# Editing a nanobody against a Bacillales DNA-packaging protein

The starting design is a 119-residue nanobody modelled against helices and adjoining loops of a DNA-packaging protein from Bacillales. All structures and binding effects here are computed, not measured.

Target sequence: MIKSQLDKLKIALGIKDDLQDDLLQLFLDDARNDILTWTNRVELSPSLESVQRQMATICYNMQGVEGQSSHSEGGISRSFDDLPQSIQNTINQSRLLKAVRYAT

Starting nanobody: EVQLVESGGGLVQPGRSLTLSCAASGFTFSTSIMGWYRQAPGKQRELVAAIGNKSTHYADSVKGRFTISRDNAKNSIYLQMNSLRPEDTALYYCARLLVRRGKLPAVYWGQGTQVTVSS

Predicted structure:
């Protein structure tokens, strides 16, 4: 059985209905866009698909949580440096170098 | 307490554009999913657009014509509505959406702003 990233996320979060699918997809899409940007990729590898779900879970758990997303500077968008170190390491290990920078 | 105040509605001709605004307070805006819903007379309230951190979702009926955006510094979201049609006539609500385990999402609504598209 092939399960979508959304189906896998729903299983991990214990969500059994489909009434929130469009909203859950926003978490997955935000994570995908960030990972692709940070890795210089156009599609995710299987290991990065797992990272996508982990990041979406973090965003789901952080909805409206004041103390973790802000400092005295107010509401801060999540950045690469705010991710758990294990996720940062996986992303850094998955980065593709731009060909033009290394062409001879 | 959650407060959502919509503005920018009005009467416009088909094919014209209108921008709705919503000012939010009483919750952590930057980590919240925000959206626009609409309700036409005699119909159920329907999601028009939603926005996460940067990603967006649109109802099929408005794709390509409407654009949702957010400004976290102003605690505000916007809906740019282009190429308006009579079918877009509705009361438009700003909404904060909370996705919850094992439950329907919690939805917090503003009072709404009327958009009327007619010849």
């Amino acid at each position: 059985m092939i399960k979508s990233q959304l189906d896998k996320l729903k299983i991990a979060l214990g969500i059994k209905d489909d009434l929130q699918d469009d909203l859950l997809q926003l978490f997955l899409d935000d994570a995908r866009n960030d990972i692709l940007t940070w890795t210089n990729r156009v599609e995710l590898s299987p290991s990065l698909e797992s990272v996508q779900r982990q990041m979406a879970t973090i965003c789901y758990n952080m909805q409206g949580v004041e103390g973790q997303s802000s400092h005295s500077e107010g509401g801060i968008s999540r950045s690469f440096d705010d991710l758990p170190q294990s996720i940062q390491n996986t992303i850094n290990q998955s980065r593709l170098l731009k060909a033009v920078r290394y062409a001879t | 307490e959650v407060q959502l105040v919509e503005s920018g509605g009005g009467l416009v001709q088909p094919g014209r554009s209108l921008t709705l605004s919503c000012a939010a307070s009483g919750f952590t805006f930057s980590t919240s999913i925000m959206g626009w819903y609409r309700q036409a007379p005699g119909k159920q309230r329907e999601l028009v657009a939603a926005i996460g951190n940067k990603s967006t979702h649109y109802a099929d009926s408005v794709k390509g014509r409407f654009t949702i955006s957010r400004d976290n510094a102003k605690n505000s979201i916007y809906l740019q509505m282009n190429s308006l049609r009579p079918e877009d006539t509705a009361l438009y609500y700003c909404a904060r959406l909370l996705v919850r385990r094992g439950k329907l999402p919690a939805v917090y609504w503003g009072q709404g702003t009327q958009v009327t598209v007619s010849s």

Numbering runs sequentially along each chain, not by an antibody scheme. Residues belong to the nanobody unless marked as the target's.

In CDR1, I33 rests on target L23, L26 and F27. CDR2 hydrogen-bonds to target D22, D30 and N33. In CDR3, V99 sits among target Q20, L23, L24, F27 and Y60, while R101 reaches target L13. Each mutant is built from and compared with the reference, the best design so far.

## T31S

Under T31S, predicted affinity for the target holds steady. T31 in CDR1 hydrogen-bonds to the backbone of target G64. Serine finds no lasting contact, and T28 also leaves that glycine, suggesting these contacts contribute little. The edit is not kept.

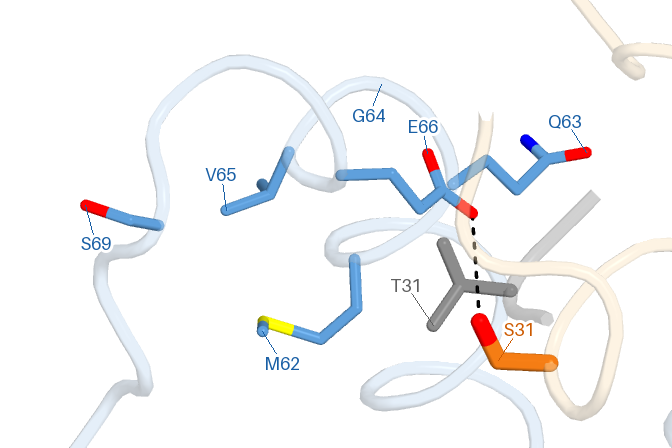
T31S near target Q63, G64 and V65, with the old side chain gray, the new one orange and target residues blue. Throughout, dashed lines are the polar contacts of just the one model drawn; the text follows the consensus of the predictions, so the two can differ.

## K103E

Under K103E, the modelled interface becomes neither stronger nor weaker. Both residues bond to target Q20 through the CDR3 backbone, which may be why reversing the side chain's charge is tolerated. The reference keeps K103.

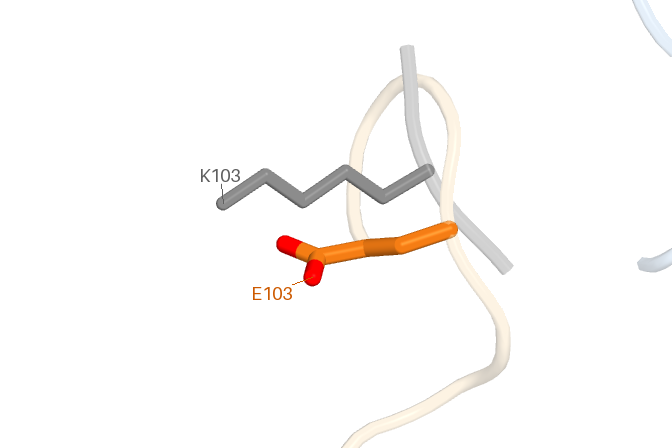
K103E, with no target residue close enough to be drawn.

## S55R + R101W

The predicted interaction between the target and the S55R + R101W mutant suffers greatly. S55 in CDR2 hydrogen-bonds to target D30 and N33, and R101 to the backbone of target L13. The mutant cannot be placed reliably. Arginine may crowd serine's site, or tryptophan may fail to replace arginine's bond. Neither edit is kept.

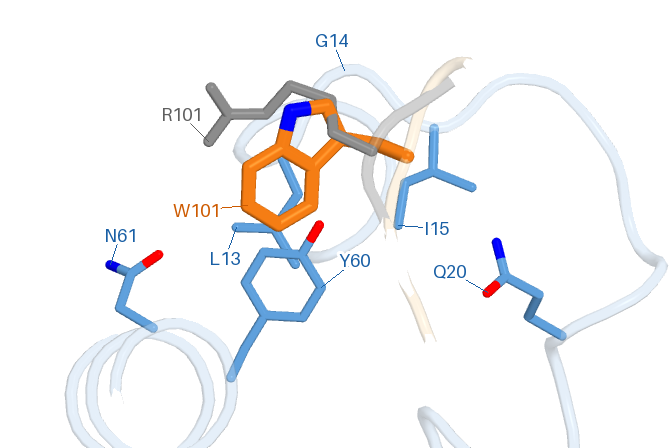
R101W laid onto the reference pose, near target L13, Y60 and N61.

## I33K + L104N

Under I33K + L104N, predicted affinity goes down. I33 covers target L23, L26 and F27, whereas L104 in CDR3 only grazes target L19 and Q20. No dependable pose emerges. Putting a charge on a hydrophobic patch is a plausible cause, though L104N may contribute. The reference stands.

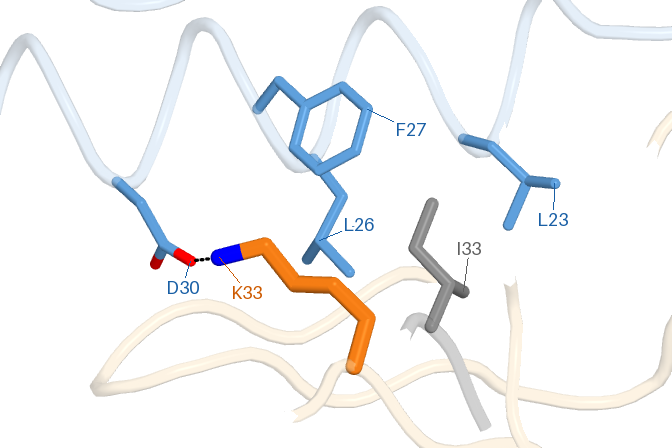
I33K beside target L23, L26 and F27.

## T31N + V99Y

Under T31N + V99Y, the interface is expected to weaken. T31 bonds to target G64, and V99 nestles against target L23, L24, F27 and Y60. The mutant's placement is uncertain. Tyrosine may be too large for valine's niche, but its effect is not isolated. Both edits are dropped.

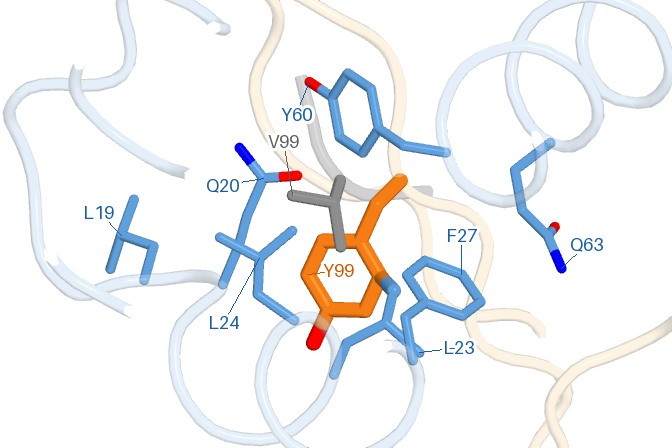
V99Y among target L23, L24, F27 and Y60.

## R100F

The computed interaction with the target suffers under R100F. R100 in CDR3 bonds to target Q20 through its backbone, which phenylalanine could also do, yet the mutant has no clear binding mode. The contacts do not explain the loss. R100 stays.

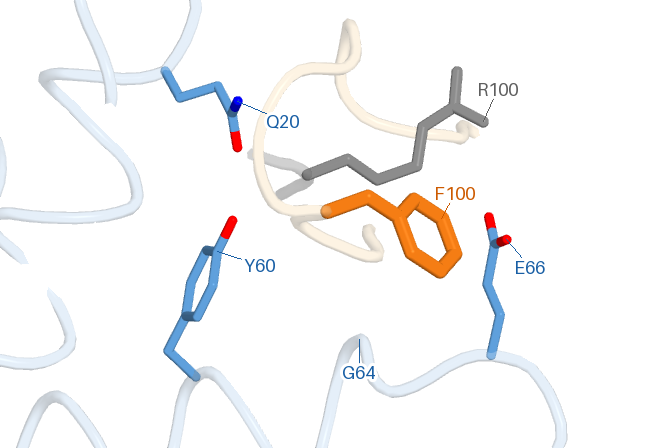
R100F near target Q20, Y60 and E66.

## S55E + L97V

Under S55E + L97V, predicted affinity drops sharply. S55 lies against target D29 and D30, and L97 in CDR3 against target L23. The new contacts are unresolved. Glutamate may be repelled by the aspartates, and the shorter valine may lose hydrophobic contact. Neither is carried forward.

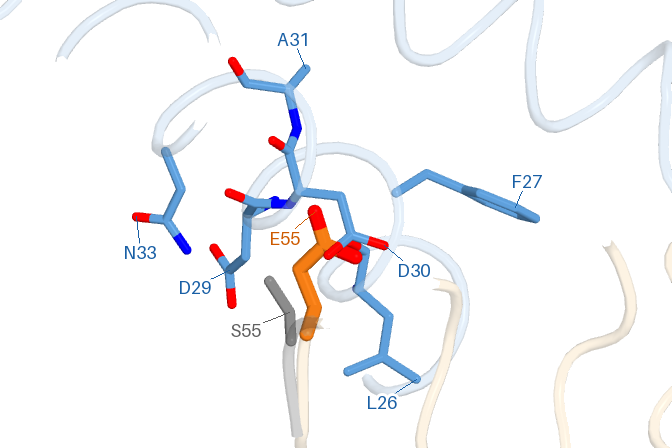
S55E laid onto the reference pose, near target D29, D30 and N33.

## T28D + L98N

Under T28D + L98N, the modelled interface becomes weaker. T28 in CDR1 touches target G64, and L98 in CDR3 touches target Q63. The more polar replacements may be costlier to shield from water, but without a trustworthy pose this remains a guess. The reference is unchanged.

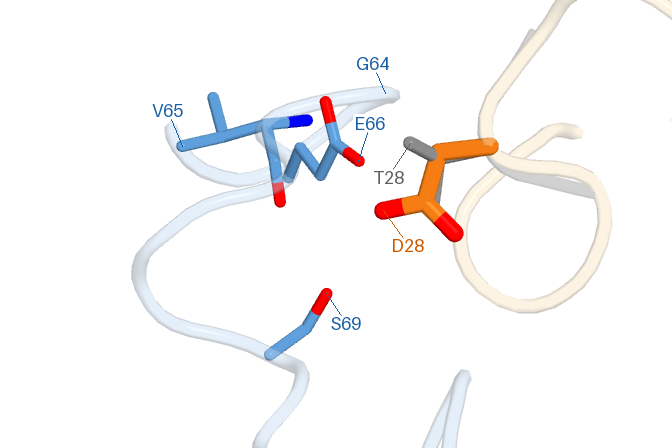
T28D laid onto the reference pose, near target G64, V65 and E66.

## T56S

The predicted interaction between the target and the T56S mutant is essentially unaffected. Either residue merely brushes target L26 from CDR2, so threonine's methyl group seems to matter little. T56 remains.

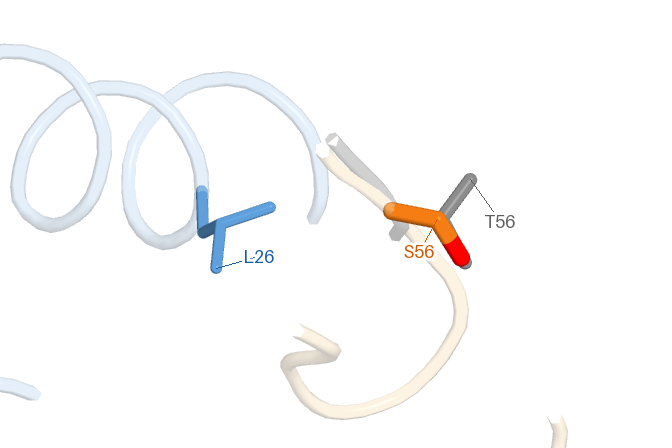
T56S beside target L26.

## G52L + S55A

Under G52L + S55A, predicted affinity goes up. G52 in CDR2 scarcely reaches the target, whereas leucine lies against target L26, F27 and D30. A55 still touches target D29 and D30 but gives up serine's hydrogen bonds. The nanobody shifts, N53 and K54 lose their backbone bonds to target D30, and L98 leaves target Q63.

Added hydrophobic packing plausibly outweighs the lost bonds, although neither edit can be credited alone. This mutant becomes the reference.

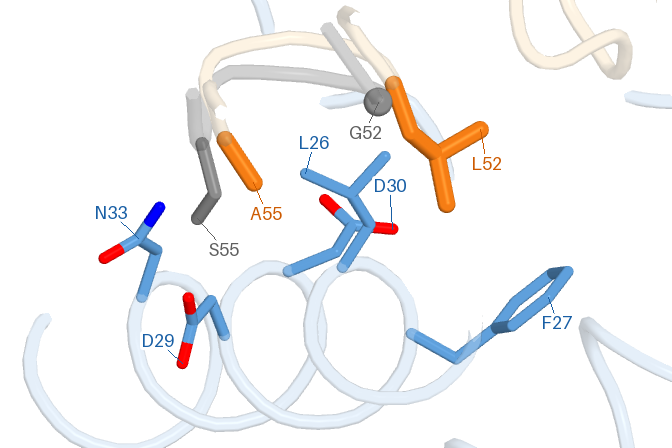
G52L + S55A beside target L26, F27, D29, D30 and N33.

## A50W + R101M

Under A50W + R101M, the interface is predicted to become much weaker. A50 in CDR2 skims target L23 and L26, while R101 bonds to the backbone of target L13 and now leans on target I15. The mutant has no reliable placement. Tryptophan may not fit, and methionine cannot donate arginine's side-chain hydrogen bond. Both are discarded.

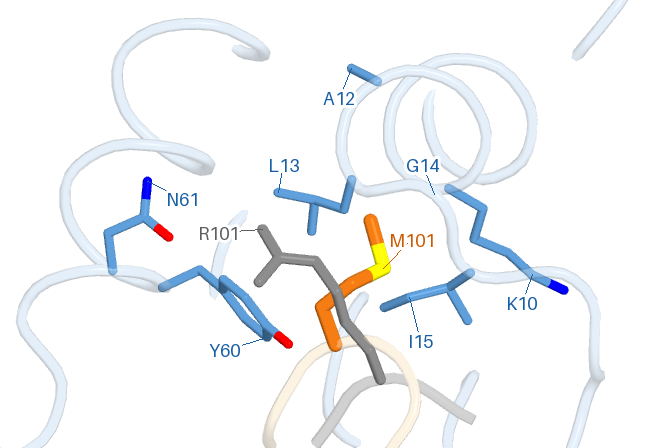
R101M laid onto the reference pose, near target L13, I15 and Y60.

## R100Y

The computed interaction between the target and the R100Y mutant suffers badly. R100 still shows only its backbone bond to target Q20, and tyrosine, like phenylalanine, leaves the pose uncertain. Arginine might support loop shape or attraction to an acidic target, but the contacts establish neither. R100 is retained.

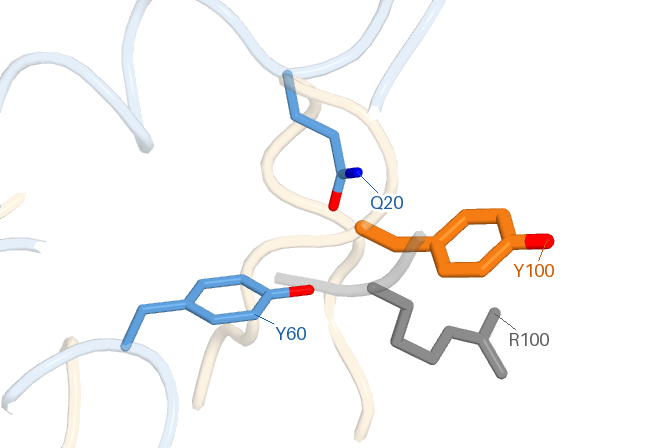
R100Y laid onto the reference pose, near target Q20 and Y60.

## I33N + G102N

Under I33N + G102N, predicted affinity falls. Where I33 covers target L23, L26 and F27, asparagine only grazes the leucines. G102 in CDR3 hardly meets target D17, whereas N102 bonds to the backbone of target G14 and K16. In the shifted pose, K54 regains its bond to target D30, A55 meets target L26, and L98 returns to target Q63.

These gains apparently cannot offset the lost hydrophobic packing. The reference stands.

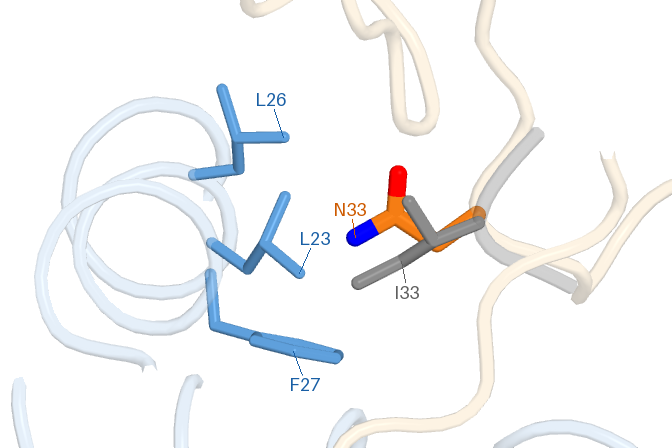
I33N beside target L23, L26 and F27.

## L52G + H57D

Under L52G + H57D, the modelled interface becomes far weaker. Glycine removes the side chain lying on target L26, F27 and D30, and aspartate puts a negative charge where H57 in CDR2 meets target D22. No convincing pose results. Lost packing and repulsion may both contribute, and neither edit is kept.

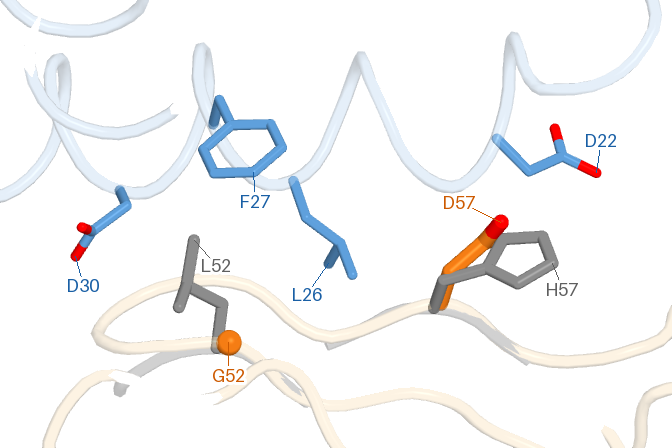
L52G + H57D laid onto the reference pose, near target D22, L26, F27 and D30.

## R101W

The predicted interaction suffers severely under R101W alone. Flexible arginine bonds to the backbone of target L13 and rests on target I15, an arrangement a rigid indole probably cannot copy. The new contacts are uncertain. This edit could account for the earlier S55R + R101W result, though that does not clear S55R. R101 stays.

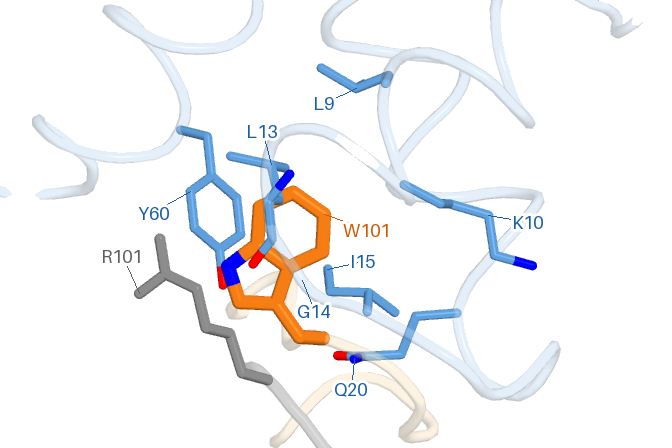
R101W laid onto the reference pose, near target L13, G14, I15 and Y60.

## T31I

Under T31I, predicted affinity rises. In the current reference, T31 only skims target M62 and Q63. Isoleucine settles against target I76 and S77 as the pose shifts. A larger nonpolar side chain seems to reach packing that serine, tried in the earlier pose, does not. This mutant becomes the reference.

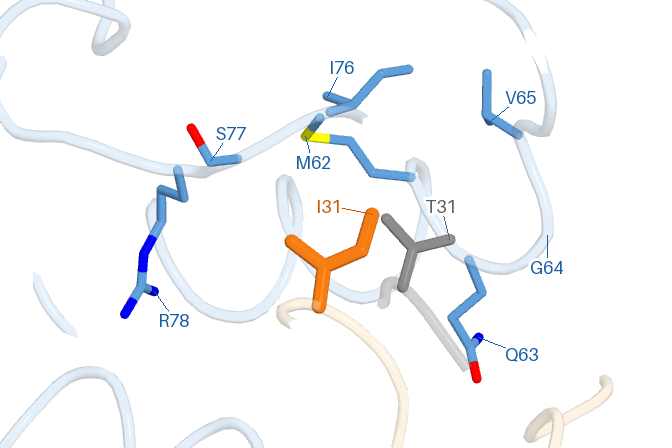
T31I near target M62, Q63, I76 and S77.

## K54R + K103G

Under K54R + K103G, the interface is expected to become stronger. K54 in CDR2 just brushes target N33, whereas R54 forms a salt bridge with target D34 and a backbone bond to target D30. G103 keeps the backbone bond to target Q20 and also bonds to target D17. Nearby, V99 gains a backbone bond to target Y60, and R101 closes against target L13 and Y60.

Arginine's reach and glycine's flexibility may both help, but their shares cannot be separated. Both edits are kept.

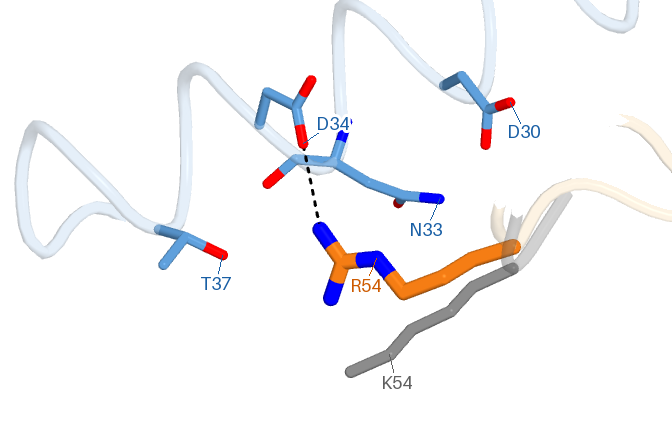
K54R near target D30, N33, D34 and T37.

## T31I + G52L + K54R + S55A + K103G

This last reference is the best design overall. It is predicted to bind far better than the start, with a confidently modelled interface.

Final nanobody: EVQLVESGGGLVQPGRSLTLSCAASGFTFSISIMGWYRQAPGKQRELVAAILNRATHYADSVKGRFTISRDNAKNSIYLQMNSLRPEDTALYYCARLLVRRGGLPAVYWGQGTQVTVSS

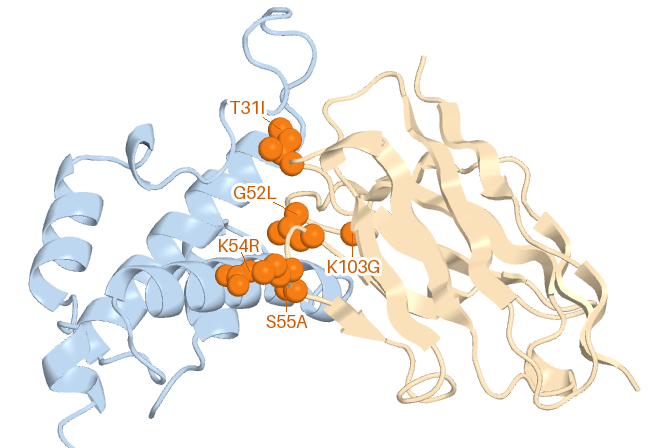
The final complex, with the target pale blue, the nanobody pale orange and side chains that differ from the start as orange spheres.

## What this target wants from a binder

The predictions favor a hydrophobic center over target L23, L26 and F27, supplied by the aliphatic side chains of I33, L52, L97 and V99. They also favor nonpolar I31, which finishes against target M62 and S77.

Along target D29, D30 and D34, the favored combination is a small residue at nanobody position 55 and arginine at 54, with the CDR2 backbone bonding to target D30. In CDR3, the models favor arginine at 100 and 101, the latter bonding to target L13, Y60 and N61. Position 103 works through its backbone, so glycine suffices.

The clearest edits to avoid are aromatics at nanobody positions 100 and 101. Paired edits argue more tentatively against polar or charged residues at 33, bulk at 50, 55 or 99, and acidic residues at 55 or 57, which face the target's aspartates.